The target is a DUF695 domain-containing protein from Moraxellaceae, possibly a single domain of it. Its site is a mostly helical surface of charged and hydrophobic side chains, bordered by loops.

Target sequence: MIYRINPKVAYLLEQFSSLEFFETMRNNYHLFLDGLEELFEIYMHNLPYNLRDLPLPEQADINWGETVLPNLRGTMDRIDIAYAKIKSGDFTYLYCASEIRSNDKGLSEFSLHWMDDLSYEKVKQCWDYYSIARQYASIIESTYPTSWDMDTLIHDFKKNDLFNDIKLDLPNSYPIYRVNPEMMVKSNEKLEKTGIYLCQDGEGERIEFMAASEEENNGVASVLAVGHDPETYETLYAEVNWVLIERIADEGGSDNSVYVENIKALASQICPQSGNWWSPANQSRSRYFNQGEIFPEIESYWGETIWYLEVTNKVE

Starting minibinder, 65 residues: SLVEYFKELLEEVIKSGLDKDFVELYIEMSKYKKNPEVKELRDKLFDAFIETLKKQKEERNKKNQ

Structure prediction before any mutation:
């Protein structure tokens, strides 16, 4: 089987699914809410004497004090809880980033007029924090549980307005990734390991981030969108096979990286061909063996030690 | 007092070790975050939650070996 892996896309998916990326979103949302609470306290100490003559949407002591702020506080609490879960290893909680987008819809329904007489700079700073948190959240949500349009990630990251407020330095050389053929899962089956997975079905080079969870109802492998019903226009999905990809080096990745799984041997068998051989039991790292050497057994969680002949990248 | 009440609940939640108990208390303490003593207890609860989740994962990994 021949596979291609775009190392830039894989690198970006690693960054966007990281605890540190979620933490940056969380920290900016904290700063937003703290600033908003402070501004609202100032407003409450200086209420307009004609407040009850204003249109109902502009009576912010009720609207913001009893509805908007409590909802924003609830979102903060749920993001904090999700952070704890992700920090402990349950990356299915990346889904909670969508809570910020849900609040954005609610915020559009309530007047901001109460802020008009407050410090312009403090108000601006408050909403700048929200804007940053929202952009991070949108990117996280697109990474899990939904998925990216691959072309969006392939294009120049720094020129795309979608990423303007994201503080992410792209490396000069991307990592090398390799398929782990011992870690396969089908759509809707329970995932054993959080990571980036390559779709084995079809001709695409589609990779997606997928998360495992100990919780019974979470952490299943994705389905693939394949079209639309011509009558209802609903999205059509297909069940597909996924295989884990693993970073094996921090540099040297190429868009033309090709993996071919041709020759394998078990530990204790004789090496049939001199060359570099790799094993999932050896952290998917290569070792050189001469023809006639006996393949070693490596203790690992994989059970059997299986060695695969490394294939040189295709020559052009 | 409110602070003594939350101290007792914090001890009970740590003993139970149930995720839902940590979540419920964390959300309840949010109502009183302007009280610096409640904020301190809430921070302690959060740290205890992280530690409990870490230990739960370690125990499951042992059973899966």
């Amino acid at each position: 089987m021949i596979y291609r892996i775009n190392p830039k896309v894989a690198y970006l998916l690693e960054q966007f699914s990281s605890l540190e990326f979620f933490e940056t979103m969380r920290n900016n949302y904290h700063l937003f809410l703290d600033g908003l609470e402070e501004l609202f306290e100032i407003y409450m100490h200086n209420l307009p004497y004609n407040l009850r003559d204003l249109p109902l949407p502009e009576q912010a002591d009720i609207n913001w004090g009893e509805t908007v702020l409590p909802n924003l506080r609830g979102t903060m609490d749920r993001i904090d809880i999700a952070y704890a879960k992700i920090k402990s290893g349950d990356f299915t909680y990346l889904y909670c980033a969508s809570e910020i987008r849900s609040n954005d819809k609610g915020l559009s329904e309530f007047s901001l007029h109460w802020m008009d007489d407050l410090s312009y700079e403090k108000v601006k700073q408050c909403w700048d924090y929200y804007s940053i948190a929202r952009q991070y959240a949108s990117i996280i949500e697109s990474t899990y549980p939904t998925s990216w349009d691959m072309d969006t990630l392939i294009h120049d990251f720094k020129k795309n307005d979608l990423f303007n407020d994201i503080k992410l330095d792209l490396p000069n050389s991307y990592p090398i990734y390799r398929v782990n053929p011992e870690m396969m899962v089908k759509s809707n089956e329970k995932l054993e390991k959080t990571g980036i997975y390559l779709c084995q079905d079809g001709e695409g080079e589609r990779i997606e981030f997928m998360a495992a969870s100990e919780e019974e109802n979470n952490g299943v492998a994705s389905v693939l969108a394949v079209g639309h019903d011509p009558e209802t226009y609903e999205t059509l999905y297909a069940e597909v096979n996924w295989v884990l990809i693993e970073r094996i080096a921090d540099e040297g990745g190429s868009d033309n990286s090709v993996y071919v799984e041709n020759i394998k041997a078990l530990a204790s068998q004789i090496c049939p061909q001199s060359g570099n051989w790799w094993s999932p039991a050896n952290q998917s790292r290569s070792r050189y063996f001469n023809q006639g050497e006996i393949f070693p057994e490596i203790e690992s969680y994989w059970g059997e030690t299986i060695w695969y002949l490394e294939v040189t990248n295709k020559v052009e | 007092s409110l602070v003594e009440y939350f101290k007792e609940l914090l001890e009970e939640v740590i003993k139970s070790g149930l995720d839902k108990d940590f979540v419920e208390l964390y959300i309840e303490m949010s109502k009183y975050k302007k009280n610096p003593e409640v904020k301190e207890l809430r921070d302690k609860l959060f740290d205890a939650f992280i530690e409990t989740l870490k230990k739960q994962k370690e125990e499951r990994n042992k059973k899966n070996q």

The binder's second and third helices initially lie against the target helix bearing D77, D80, I81 and A84. All structures and outcomes here are computed, with none measured at the bench. Residues belong to the binder unless marked as the target's.

The first candidate makes F46→L in helix 3, where phenylalanine rests against target D80, Y83 and A84. Predicted affinity is much higher, and this becomes the current lead. The binder shifts: L46 touches only target A84, while F49 reaches target I81 and K54 meets target S88. Removing the ring probably lets the helix seat better.

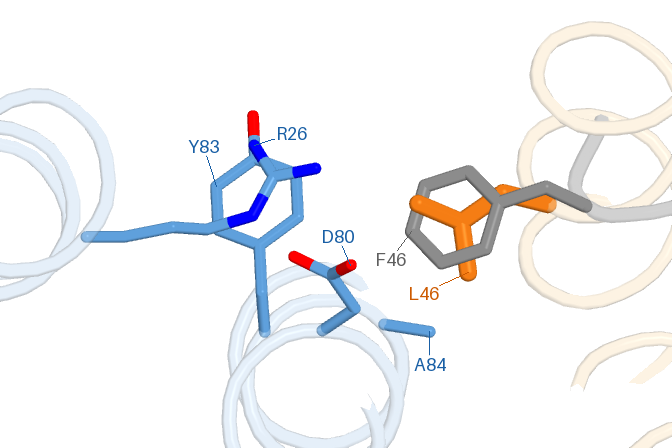
F46→L, with the old side chain gray, the new one orange, and target R26, D80, Y83 and A84 blue. Throughout, dashed lines are the polar contacts of just the one model drawn; the discussion ignores those that don't recur across predictions.

Next comes K33→R/L46→Y/L53→F/K54→F. Loop residue K33 grazes target L33, D34 and E37, while the helix 3 residues cover target A84, K85 and S88. The set is computed to be strongly unfavorable. No reliable pose emerges, perhaps because the added rings crowd the target helix.

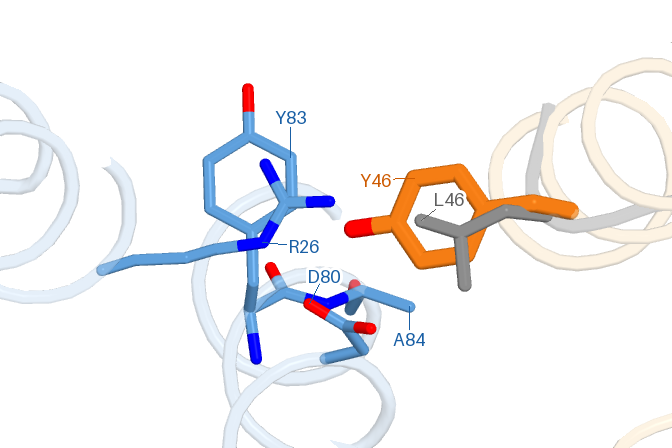
L46→Y, overlaid on the earlier pose, beside target D80, Y83 and A84.

In G17→V/K33→S/L46→F/R60→K, loop residue G17 has no steady partner, K33 brushes the site, L46 touches target A84, and R60 in helix 3 forms a salt bridge with target E214. Predicted affinity is much lower. The binder cannot be placed confidently, and reversing the first edit is a likely contributor.

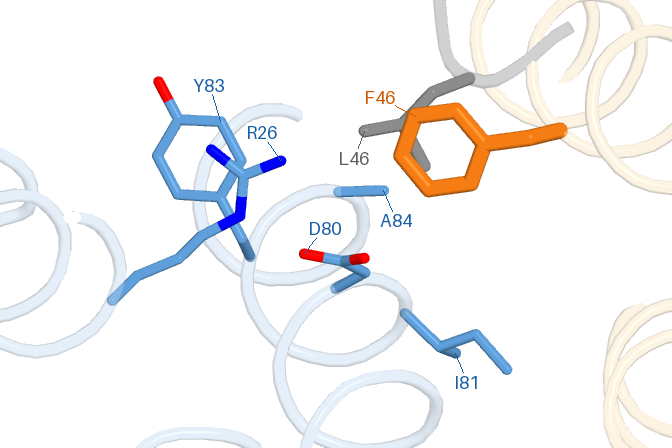
L46→F near target D80, I81, Y83 and A84.

S30→D/K34→Y/F49→I alters a helix 2 hydrogen bond to target D77, a loop salt bridge to target E41, and helix 3 packing against target I81 and A84. This candidate is computed to be very unfavorable. Its placement is uncertain; D30 may repel target D77, though no edit is isolated.

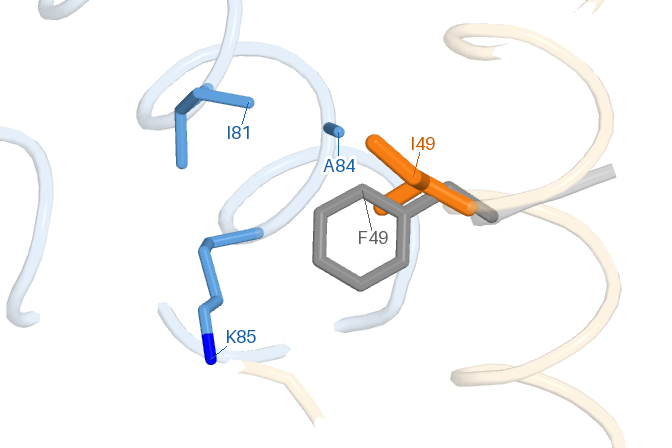
F49→I beside target I81, A84 and K85.

With K34→R/K57→R/N61→A, K34 starts out paired with target E41, while K57 and N61, late in helix 3, skim target E214, and K57 also target S88 and G89. Predicted affinity is higher, and all three edits carry forward. R34 keeps the salt bridge, A61 has no steady contact, and R57 lies against target G89, hydrogen-bonding to its backbone. That bond may help offset lost packing of L46 on target A84 and F49 on target I81.

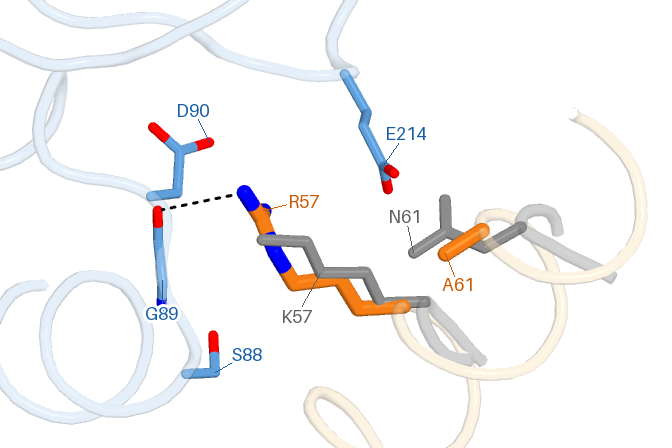
K57→R/N61→A with target S88, G89, D90 and E214.

K54→P/R57→K/R60→A changes the helix 3 residues contacting target S88, G89 and E214, respectively. The result is a much lower predicted affinity. P54 hardly reaches target S88 and A60 loses its partner, although K57 bonds to the backbone of target S88 and touches target E214. Proline, lacking a backbone NH, plausibly disrupts the helix.

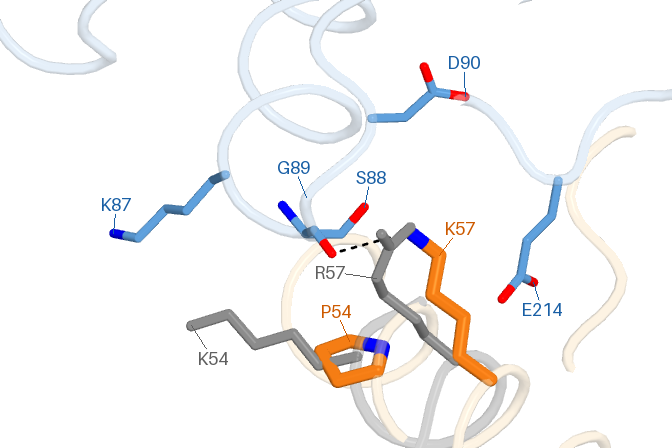
K54→P/R57→K near target S88, G89 and E214.

R60→K alone replaces the arginine that lies against and pairs with target E214. Predicted affinity is essentially unchanged, so the current lead stays. Lysine only grazes that glutamate, suggesting the salt bridge contributes little.

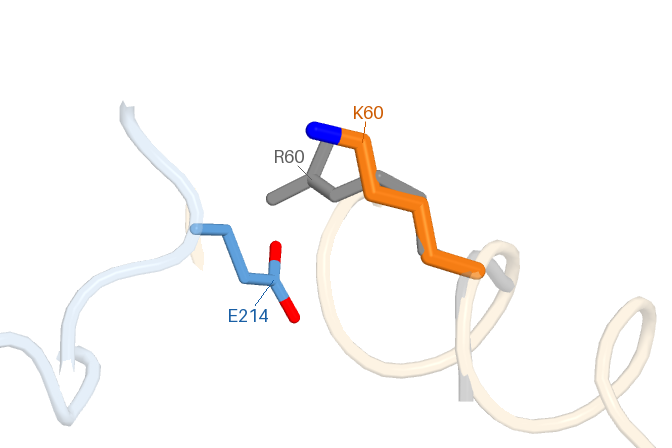
R60→K beside target E214.

Y26→F/R42→H/L46→V/R60→N edits residues facing acids. Y26 in helix 2 hydrogen-bonds to target D80, which L46 also touches; R42 in helix 3 pairs with target D77 and D80, and R60 with target E214. The combination is computed to be highly unfavorable. There is no dependable pose, possibly because losing the hydroxyl and positive charge leaves those acids unsatisfied.

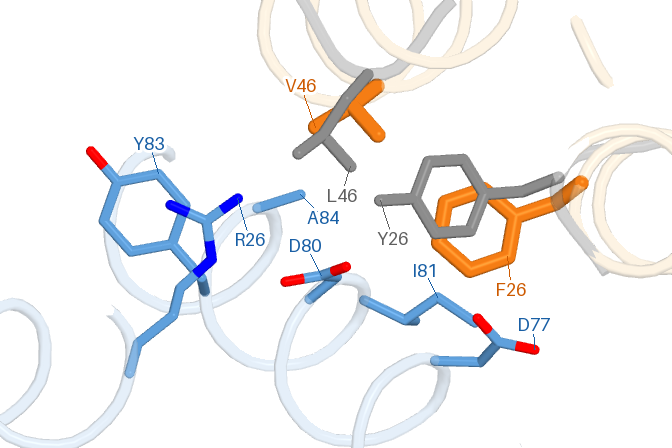
Y26→F/L46→V, overlaid on the earlier pose, with target D77, D80, I81 and A84.

Another candidate, Y26→F/L46→W/L53→M, replaces two neighbors of target D80 and the leucine against target K85 and S88. Predicted affinity is far lower than the current lead's. The pose is again unresolved, and tryptophan's bulk or the missing hydroxyl could be responsible.

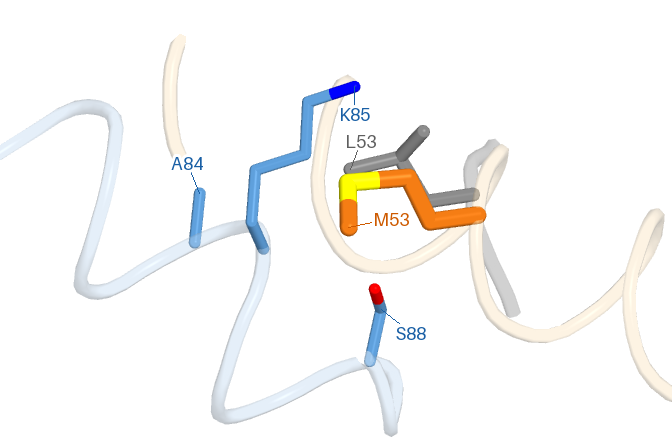
L53→M, overlaid on the earlier pose, near target A84, K85 and S88.

K62→G sits near the end of helix 3, where lysine makes no steady target contact. The edit is computed to be unfavorable. Glycine makes none either, and L53 gains target A84, so contacts do not explain the loss. Glycine may fray the helix.

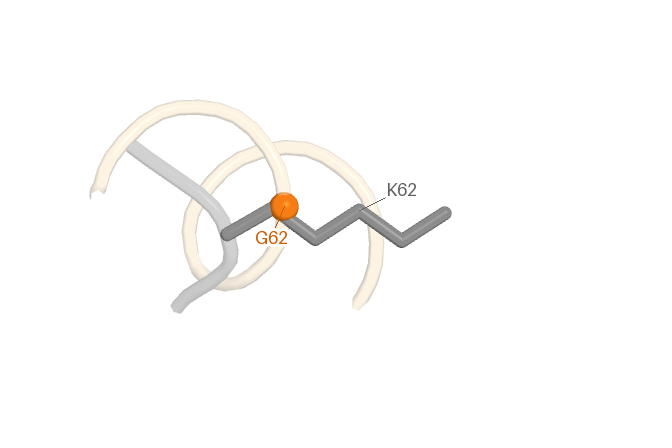
K62→G, with no target residue close enough to draw.

D21→L/K31→A/K33→H/R34→I spans helix 2 and the following loop. D21 and K31 lack steady partners, K33 brushes target L33, and R34 pairs with target E41. These edits are computed to be favorable and enter the current lead. H33 nestles among target L33, E37, R73 and M76, hydrogen-bonding to that glutamate. I34 also touches target E37, A31 grazes target R73, and L21 stays free. Y26, F49 and L53 gain packing, while the salt bridges to target E41 and, from D19, target K85 disappear. Histidine's compact polar ring may suit this mixed patch, though its share is not isolated.

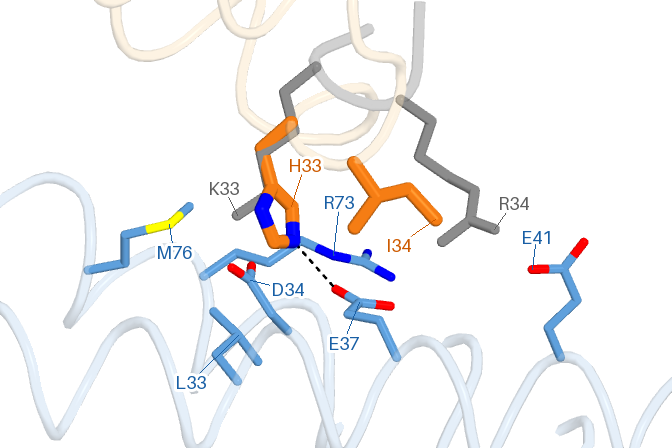
K33→H/R34→I among target L33, E37, E41, R73 and M76.

In I34→M/F49→Y/R57→G, I34 touches target E37, F49 covers target I81 and A84, and R57 bonds to target G89. Predicted affinity holds about level, and the edits are not kept. M34 adds target D34, Y49 preserves the ring's contacts, and G57 loses contact. D19 regains target K85, and L46 replaces L53 on target A84. Either these changes compensate or the R57 bond matters little.

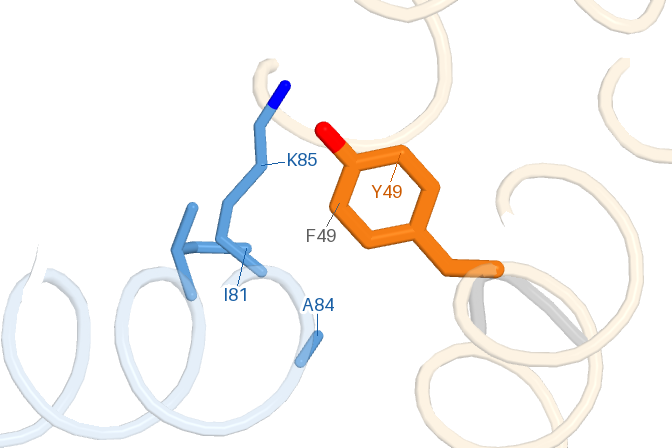
F49→Y beside target I81, A84 and K85.

I50→V trims a helix 3 side chain resting on target A84 and K87. It is computed to be roughly neutral, leaving the current lead in place. Valine keeps both contacts, which may explain the tolerance. Nearby, L46 gains packing, F49 and L53 lose some, and R57 loses its hydrogen bond.

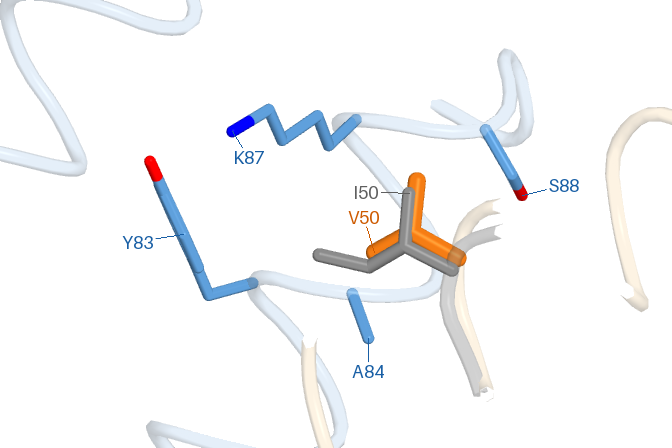
I50→V near target A84 and K87.

I27→L/H33→K/I34→K/R57→K changes a helix 2 contact with target D77, the loop pair around target E37, and the bond to target G89. Predicted affinity comes out lower. L27 adds target I81, K34 pairs with target E41, and D19 with target K85, but K33 and K57 only skim the surface, and F49 and L53 lose packing. The salt bridges seemingly fail to replace the close fit.

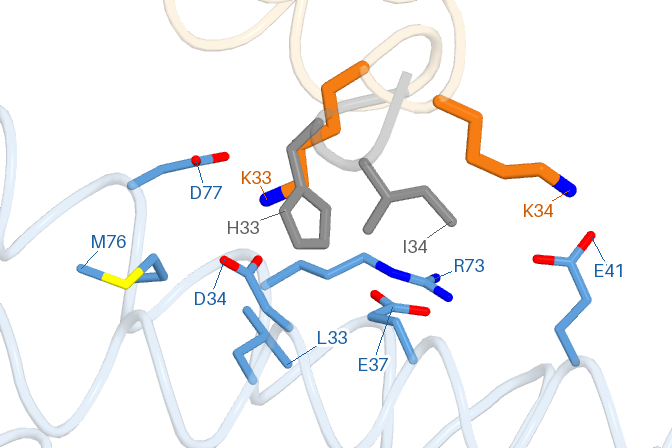
H33→K/I34→K with target L33, E37, E41, R73 and M76.

The best design overall carries D21→L/K31→A/K33→H/K34→I/F46→L/K57→R/N61→A, with a confidently modelled interface and much higher predicted affinity than the start.

Final sequence: SLVEYFKELLEEVIKSGLDKLFVELYIEMSAYHINPEVKELRDKLLDAFIETLKKQREERAKKNQ

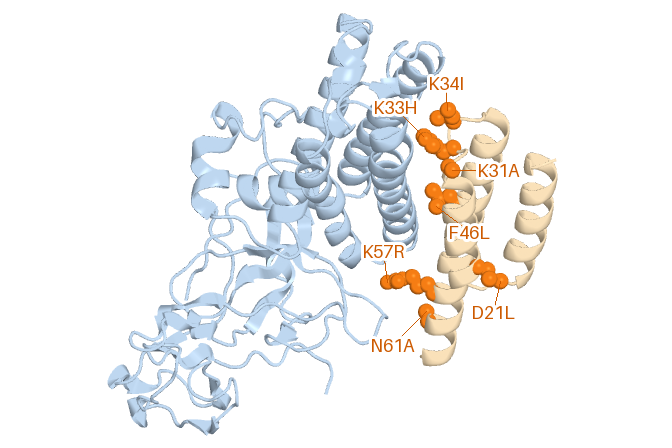
The final complex, with the target pale blue, the binder pale orange, and side chains that differ from the start as orange spheres.

The predictions favor a hydrophobic face, formed by V23, F49, I50 and L53, over target I81 and A84, with polar partners Y26, S30 and R42 for target D77 and D80. The clearest preference is leucine over phenylalanine at 46. Grouped edits support histidine at 33, beside a hydrophobic residue at 34, and more tentatively arginine at 57. Position 50 tolerates valine, and 60 tolerates lysine. The predictions argue against aromatic bulk at 46 and glycine at 62 and, from combined edits only, against an acid at 30, proline at 54 and removal of the Y26 hydroxyl.